A nanobody against a bacterial DUF86 domain-containing protein

The starting design was a nanobody lying against a mostly helical face of its target, a bacterial DUF86 domain-containing protein, and touching it through all three CDR loops and part of the framework. Every structure and binding effect described here was computed, and none was measured.

Target sequence: MQPEDRIRLKHIIEEAKEACLYVQGLSFEDFLHDGKTVRAVIRSIEIIGEAASKISMELREDYPDIPWKKIIGMRNRLVHVYFDIDHEVIWRTVQVNLPPLISKLEQVINSE

Starting nanobody: QVQLQESGGGLVQAGGSLRLSCAGSGRFTSSYDVAWFRQAPGKEREFVSSIRWGSGSPVYRDSVKGRFTIARDNAANAVYLQMNSLKPEDTAVYYCAAIDETIFRSYWGQGTQVTVSS

The two are predicted to dock like this:
């Protein structure tokens, strides 16, 4: 693994963990009415997508089970949603998609 | 659309083993991750393990790595979670989820109770 890819993976993991922490203890109803938390989560997802877009194709080909295009596309969906926020999509991303992604990326780093 | 049915939960002594099963009514496609989440009383639901249906690649949260093994059975359209060396902190309702990474959709079972007594 190239040194730059390792740094980007760690950055993705850190931001994904931050997003999960922001919603910890909230219900979806709480999240809907917490504009600060919604914006913080959106920012973390944007950072994740940007960092993922800079991961080398070599690494992506070595780990095809990681949904690289979907992760990169999260950022693009958020740009459009920023003017019309889909709270349910954001909520599901943090609650369902980010935790297994964190574990997948940690396994990648630890296998090097 | 996939319907999921969990089974294999129960009461077991600390140090014991259980095997959870998750059967899907519709075929899982290669793009699905089939995952286990758990929720203890008064705690947040947490990710436990997942397996990519297409490749069979497993993922584990750190606290269960080495104790739990996830596996798929392609013919049965099912996923199993072998839980060894169980601890009281593993007590939770375990939920199976089929996560379609291509469309941000997930399908959930009703859960199966696992209780580990000291």
């Amino acid at each position: 693994m190239q040194p730059e890819d390792r740094i980007r993976l760690k950055h993705i993991i850190e931001e994904a963990k931050e997003a999960c922490l922001y919603v910890q203890g909230l219900s979806f109803e709480d999240f809907l009415h917490d504009g600060k938390t919604v914006r913080a989560v959106i920012r973390s997802i944007e950072i994740i997508g940007e960092a993922a877009s800079k991961i080398s194709m070599e690494l992506r080909e070595d780990y095809p089970d990681i949904p690289w295009k979907k992760i990169i596309g999260m950022r693009n969906r958020l740009v459009h949603v920023y003017f019309d926020i889909d709270h349910e999509v954001i909520w599901r991303t943090v609650q369902v998609n980010l935790p297994p992604l964190i574990s997948k990326l940690e396994q990648v780093i630890n296998s090097e | 659309q996939v319907q999921l049915q969990e089974s294999g939960g129960g009461l077991v002594q600390a140090g014991g083993s259980l095997r959870l099963s998750c059967a899907g009514s519709g075929r899982f496609t290669s793009s699905y991750d089939v995952a286990w989440f758990r929720q203890a009383p008064g705690k947040e639901r947490e990710f436990v393990s997942s397996i990519r249906w297409g490749s069979g690649s497993p993922v584990y949260r750190d606290s269960v790595k080495g104790r739990f093994t996830i596996a798929r059975d392609n013919a049965a359209n099912a996923v199993y979670l072998q839980m060894n060396s169980l601890k009281p902190e593993d007590t939770a309702v375990y939920y199976c989820a089929a996560i379609d990474e291509t469309i941000f959709r997930s399908y959930w079972g009703q859960g199966t109770q696992v209780t580990v007594s000291s």

Residues are numbered sequentially along each chain, with no antibody numbering scheme. The binder's D33 in CDR1 formed a salt bridge with target K104, while CDR2 hydrogen-bonded to target D65 and Q107. Framework residues F37, F47 and W108 covered the target's V96, P99 and P100, and CDR3 reached target K70, R77 and V96. Each mutant was built on the best design so far, the current lead.

Compared with the starting design, the binder carrying F104E showed a predicted gain in affinity. The CDR3 phenylalanine had rested against target K70 and R77. Glutamate formed a salt bridge with R77 and a backbone hydrogen bond with target R92, and the binder's I103 gained contact with target M74. An acid plausibly suited these basic neighbours better than a ring did. This mutant became the current lead.

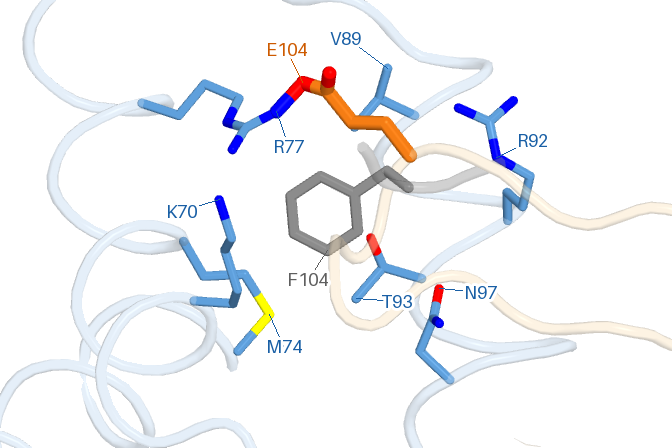
F104E near target K70, R77 and R92, with the old side chain gray, the new one orange and target residues blue. Throughout, dashed lines are the polar contacts of just the one model drawn; the text counts only contacts that most of the models share.

Per the model, I99Y probably impaired recognition of the target severely. This CDR3 isoleucine had leaned on target V96, and with tyrosine the complex could not be modelled reliably. The larger ring may have fitted poorly, and the swap was dropped.

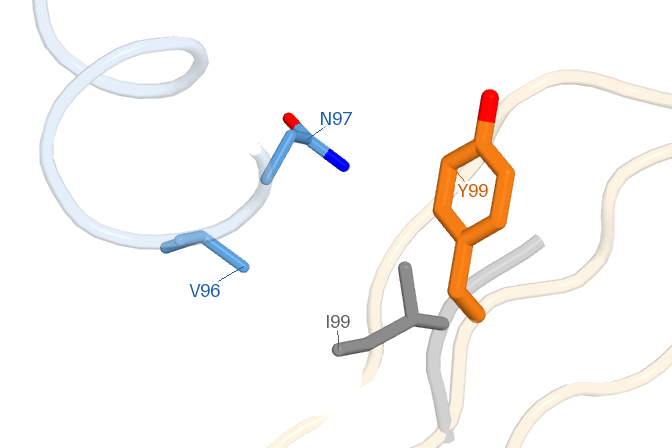
I99Y laid onto the earlier design's pose, beside target V96 and N97.

When V59D was introduced into the current lead, predicted binding declined sharply. The CDR2 valine had nestled against target S103, K104 and Q107, whereas aspartate gave no dependable binding arrangement. Despite the nearby lysine, putting a charge on this packing surface was probably costly. Valine stayed.

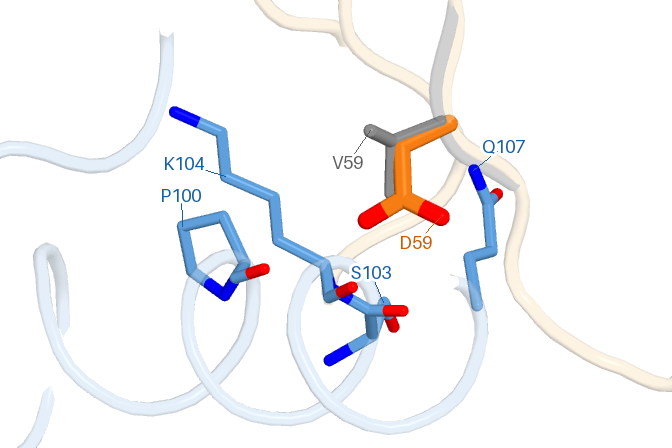
V59D laid onto the earlier design's pose, near target S103, K104 and Q107.

The predicted effect of S57D+I103L was much weaker binding. In CDR2, S57 had hydrogen-bonded to target D65, and in CDR3, I103 had touched target M74 and N97. The mutant had no trustworthy pose. An aspartate facing D65 could have been repelled, but the swaps came together, so neither could be blamed alone. Both were set aside.

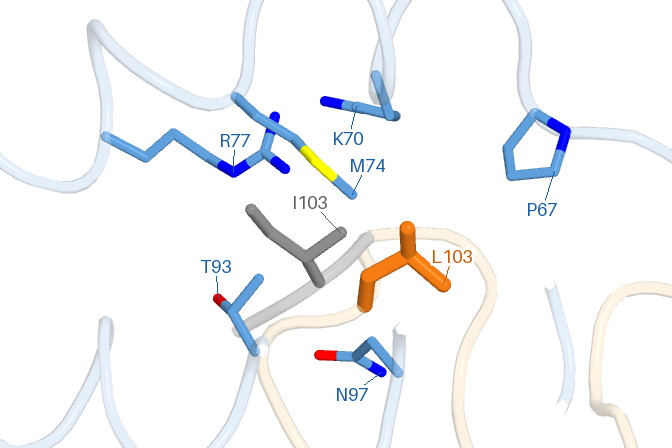
The I103L swap, with target M74, R77 and N97.

Following I99V, the binder was expected to bind far less tightly. Valine is just one carbon shorter than the isoleucine that met target V96, yet the model found no convincing placement. With both a larger and a smaller side chain disfavoured, a close fit seemed to matter, and isoleucine was retained.

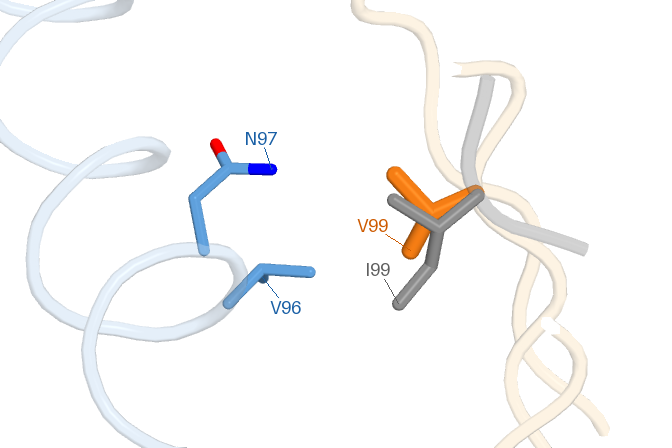
I99V beside target V96 and N97.

Against the current lead, the binder carrying T102I+I103L showed higher computed affinity. In CDR3, T102 had touched target K70, while isoleucine lay against target P67, I71 and N97. Leucine at 103 kept the contact with target M74 and met R77 in place of N97. Better cover of a largely nonpolar patch was a plausible explanation, though this mutant could not divide the credit. It became the current lead.

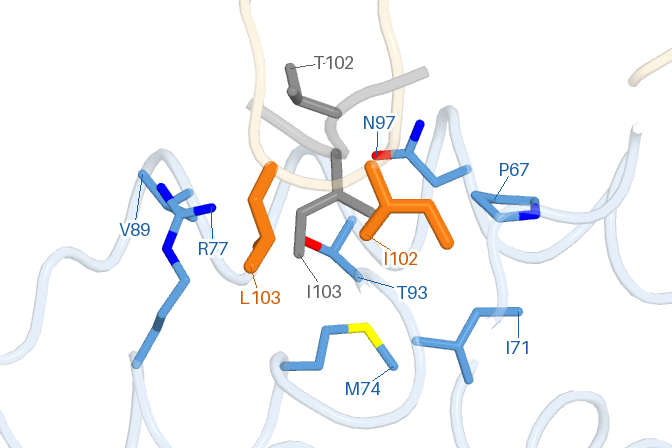
T102I+I103L among target P67, I71, M74, R77 and N97.

According to the model, S50P+E104T probably damaged recognition badly. S50 in CDR2 had made no lasting target contact, but the binder's E104 had salt bridges to target K70 and R77 in this lead. No reliable complex emerged. Losing the charge, distorting the backbone with proline, or both could have been responsible, and neither swap was kept.

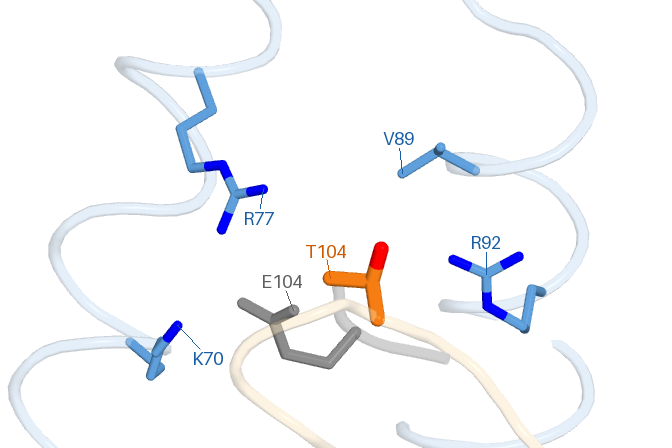
The E104T swap laid onto the earlier design's pose, near target K70, R77 and R92.

When I102R+L103I entered the current lead, modelled binding fell steeply. The binder's I102 had covered target P67, I71 and N97, and L103 had touched target M74 and R77. Neither replacement held a stable contact. Arginine may have been ill suited to a nonpolar patch with target K70 nearby, though this pair did not isolate it. The lead stood.

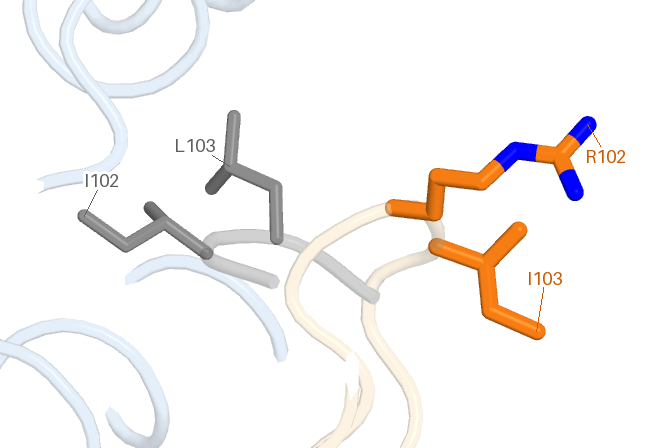
I102R+L103I, with the old binder laid onto the new pose.

With L103I alone, the expected effect was binding neither stronger nor weaker. Isoleucine met target M74 and R77 just as leucine had, and the lead kept leucine. This pointed to I102R as the main source of the preceding loss, and to T102I as the source of the earlier paired gain.

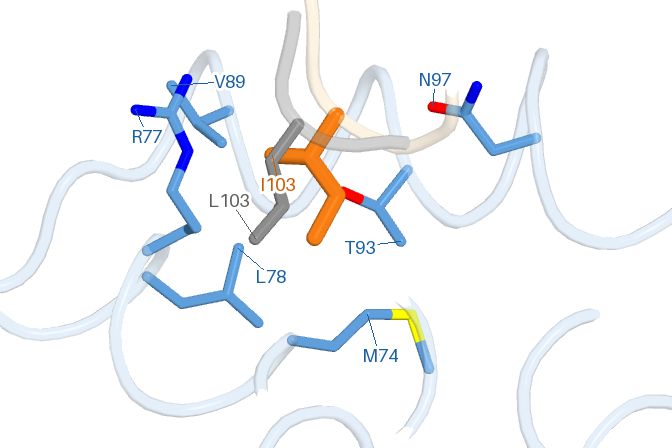
L103I beside target M74 and R77.

Following E104S, the binder was predicted to hold the target less tightly. Glutamate's salt bridges with target K70 and R77 and its backbone hydrogen bond with R92 gave way to a glancing contact with R92. Serine presumably lacked the reach and charge for this site, so glutamate stayed.

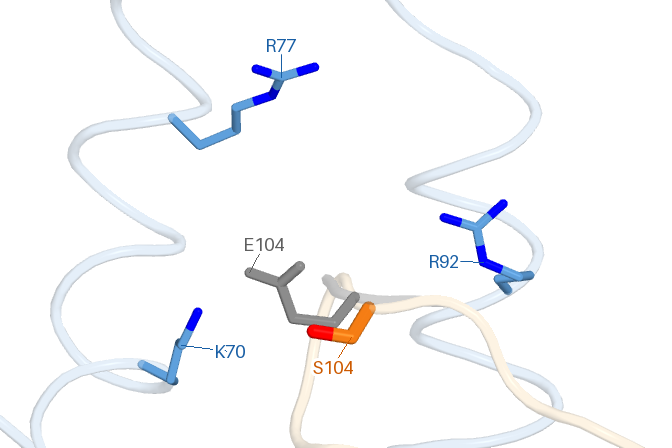
E104S near target K70, R77 and R92.

Relative to the current lead, the binder carrying E104Q showed a large predicted loss of affinity. Glutamine hydrogen-bonded to target R77 but made neither the salt bridges nor the backbone bond to R92, and the binder's I102 lost touch with target N97. Because glutamine is about glutamate's size, charge appeared to be what mattered. The contacts did not explain why it fared worse than serine. It was discarded.

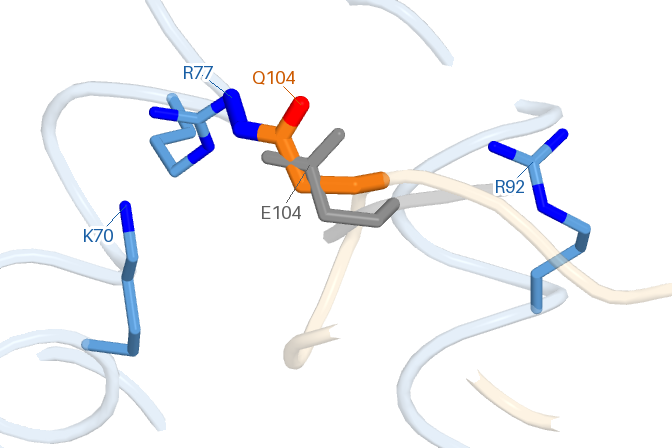
E104Q near target K70, R77 and R92.

Per the model, L103Q probably enhanced recognition of the target. Glutamine kept leucine's packing against target M74 and R77 and extended it to V89 and T93. It also hydrogen-bonded to T93 and the M74 backbone, and made backbone hydrogen bonds with target R92 and N97. The binder's F37 lost contact with target V96. This site apparently offered polar partners that leucine and isoleucine had left unused. The mutant became the current lead.

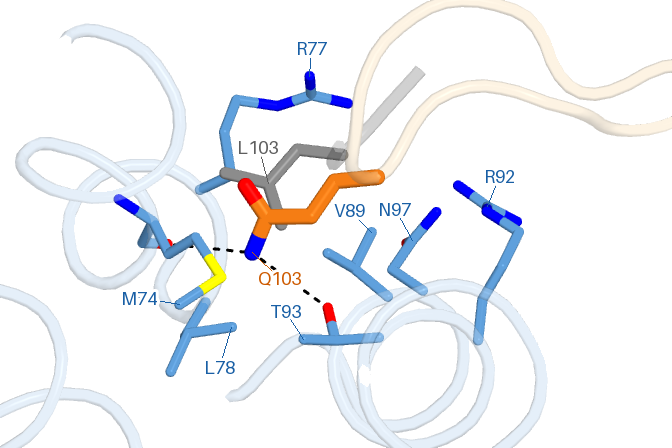
L103Q among target M74, R77, V89, R92, T93 and N97.

When I102A was introduced, computed binding dropped markedly. Isoleucine now lay against target P67, M74 and N97, whereas alanine only grazed target K70. The binder's E101 gained a backbone hydrogen bond to K70, but Q103 lost its hold on target M74 and F37 left target P100. The isoleucine's bulk may therefore have helped seat its neighbours too, and it was kept.

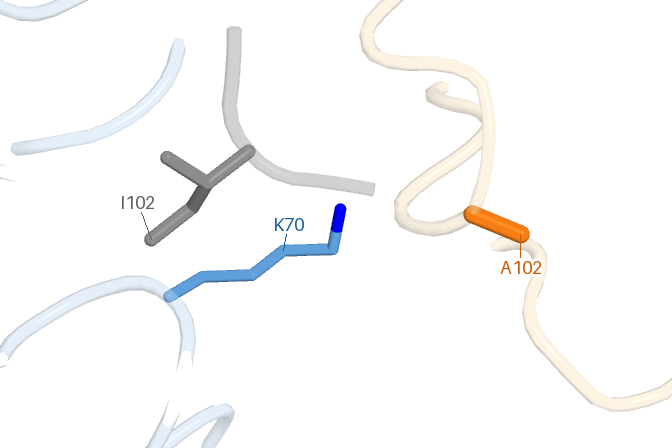
I102A near target K70, with the old binder laid onto the new pose.

The predicted effect of I99H was far weaker binding. Replacing the isoleucine against target V96 with a polar ring left no credible pose. Together with tyrosine and valine, this suggested a need for isoleucine's particular shape, and the lead was unchanged.

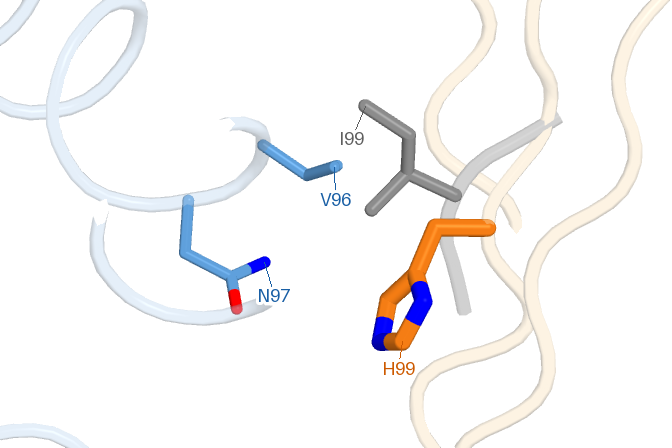
I99H laid onto the earlier design's pose, beside target V96 and N97.

Following I102T, a return to the starting residue, the binder was expected to bind much less tightly. Threonine kept none of isoleucine's contacts with target P67, M74 and N97. Elsewhere, the binder's E101 traded its salt bridge with target K70 for a backbone hydrogen bond, F37 shifted from target P100 to V96, F47 left target S103, and S57 bonded to target D65. As with alanine, a smaller side chain seemed to unsettle the wider interface, so isoleucine remained.

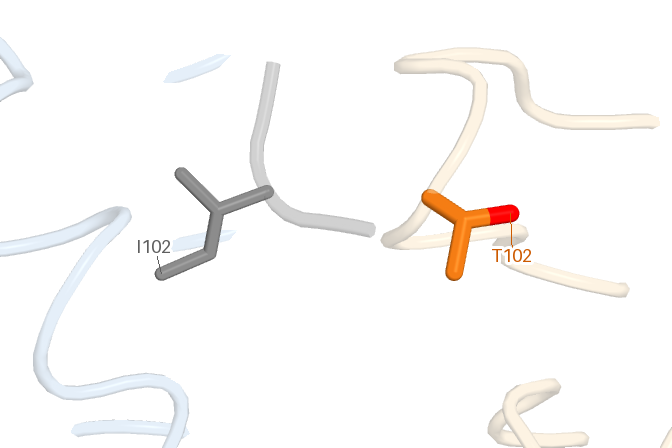
I102T, with the old binder laid onto the new pose.

In comparison to the current lead, the binder carrying R105F showed a large loss of modelled affinity. The CDR3 arginine had only brushed target R92, yet phenylalanine yielded no dependable complex. The contacts did not account for this, and the swap was not adopted.

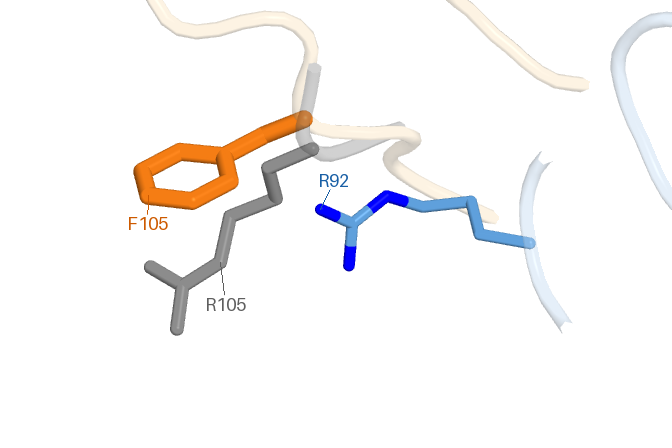
R105F laid onto the earlier design's pose, near target R92.

The best design overall was the lead that emerged from L103Q, differing from the start by T102I+I103Q+F104E. It was predicted to bind far better than the starting design, with a confidently modelled interface.

Final nanobody: QVQLQESGGGLVQAGGSLRLSCAGSGRFTSSYDVAWFRQAPGKEREFVSSIRWGSGSPVYRDSVKGRFTIARDNAANAVYLQMNSLKPEDTAVYYCAAIDEIQERSYWGQGTQVTVSS

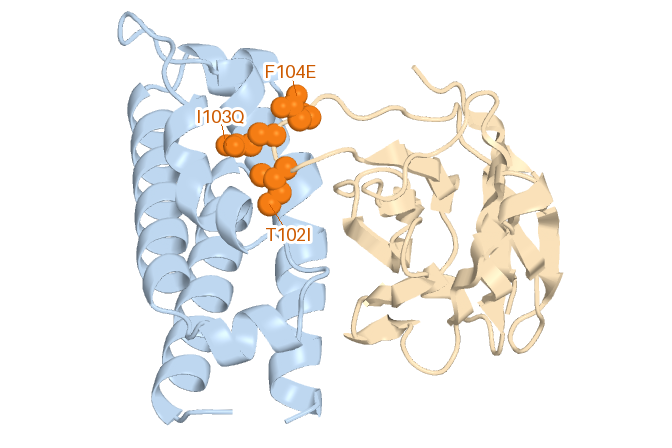
The whole final complex, with the target pale blue, the binder pale orange and side chains that differ from the start as orange spheres.

Against this target, the predictions favoured a CDR3 with a sizeable aliphatic side chain at 102 for target P67, M74 and N97, a glutamine at 103 that both packs and hydrogen-bonds around target M74 and T93, and a glutamate at 104 for the basic patch around target R77. They also favoured keeping the binder's I99 against target V96, V59 against target S103 and K104, and R105 despite its slight contact. The binder's D33 and E101 salt bridges, its CDR2 bonds to target D65 and Q107, and its framework aromatics over target V96, P99 and P100 completed the modelled interface, though their worth was not tested individually. On the binder, the predictions argued against small or positively charged residues at 102, neutral ones at 104, aspartate at 59, phenylalanine at 105, and even a conservative swap at 99.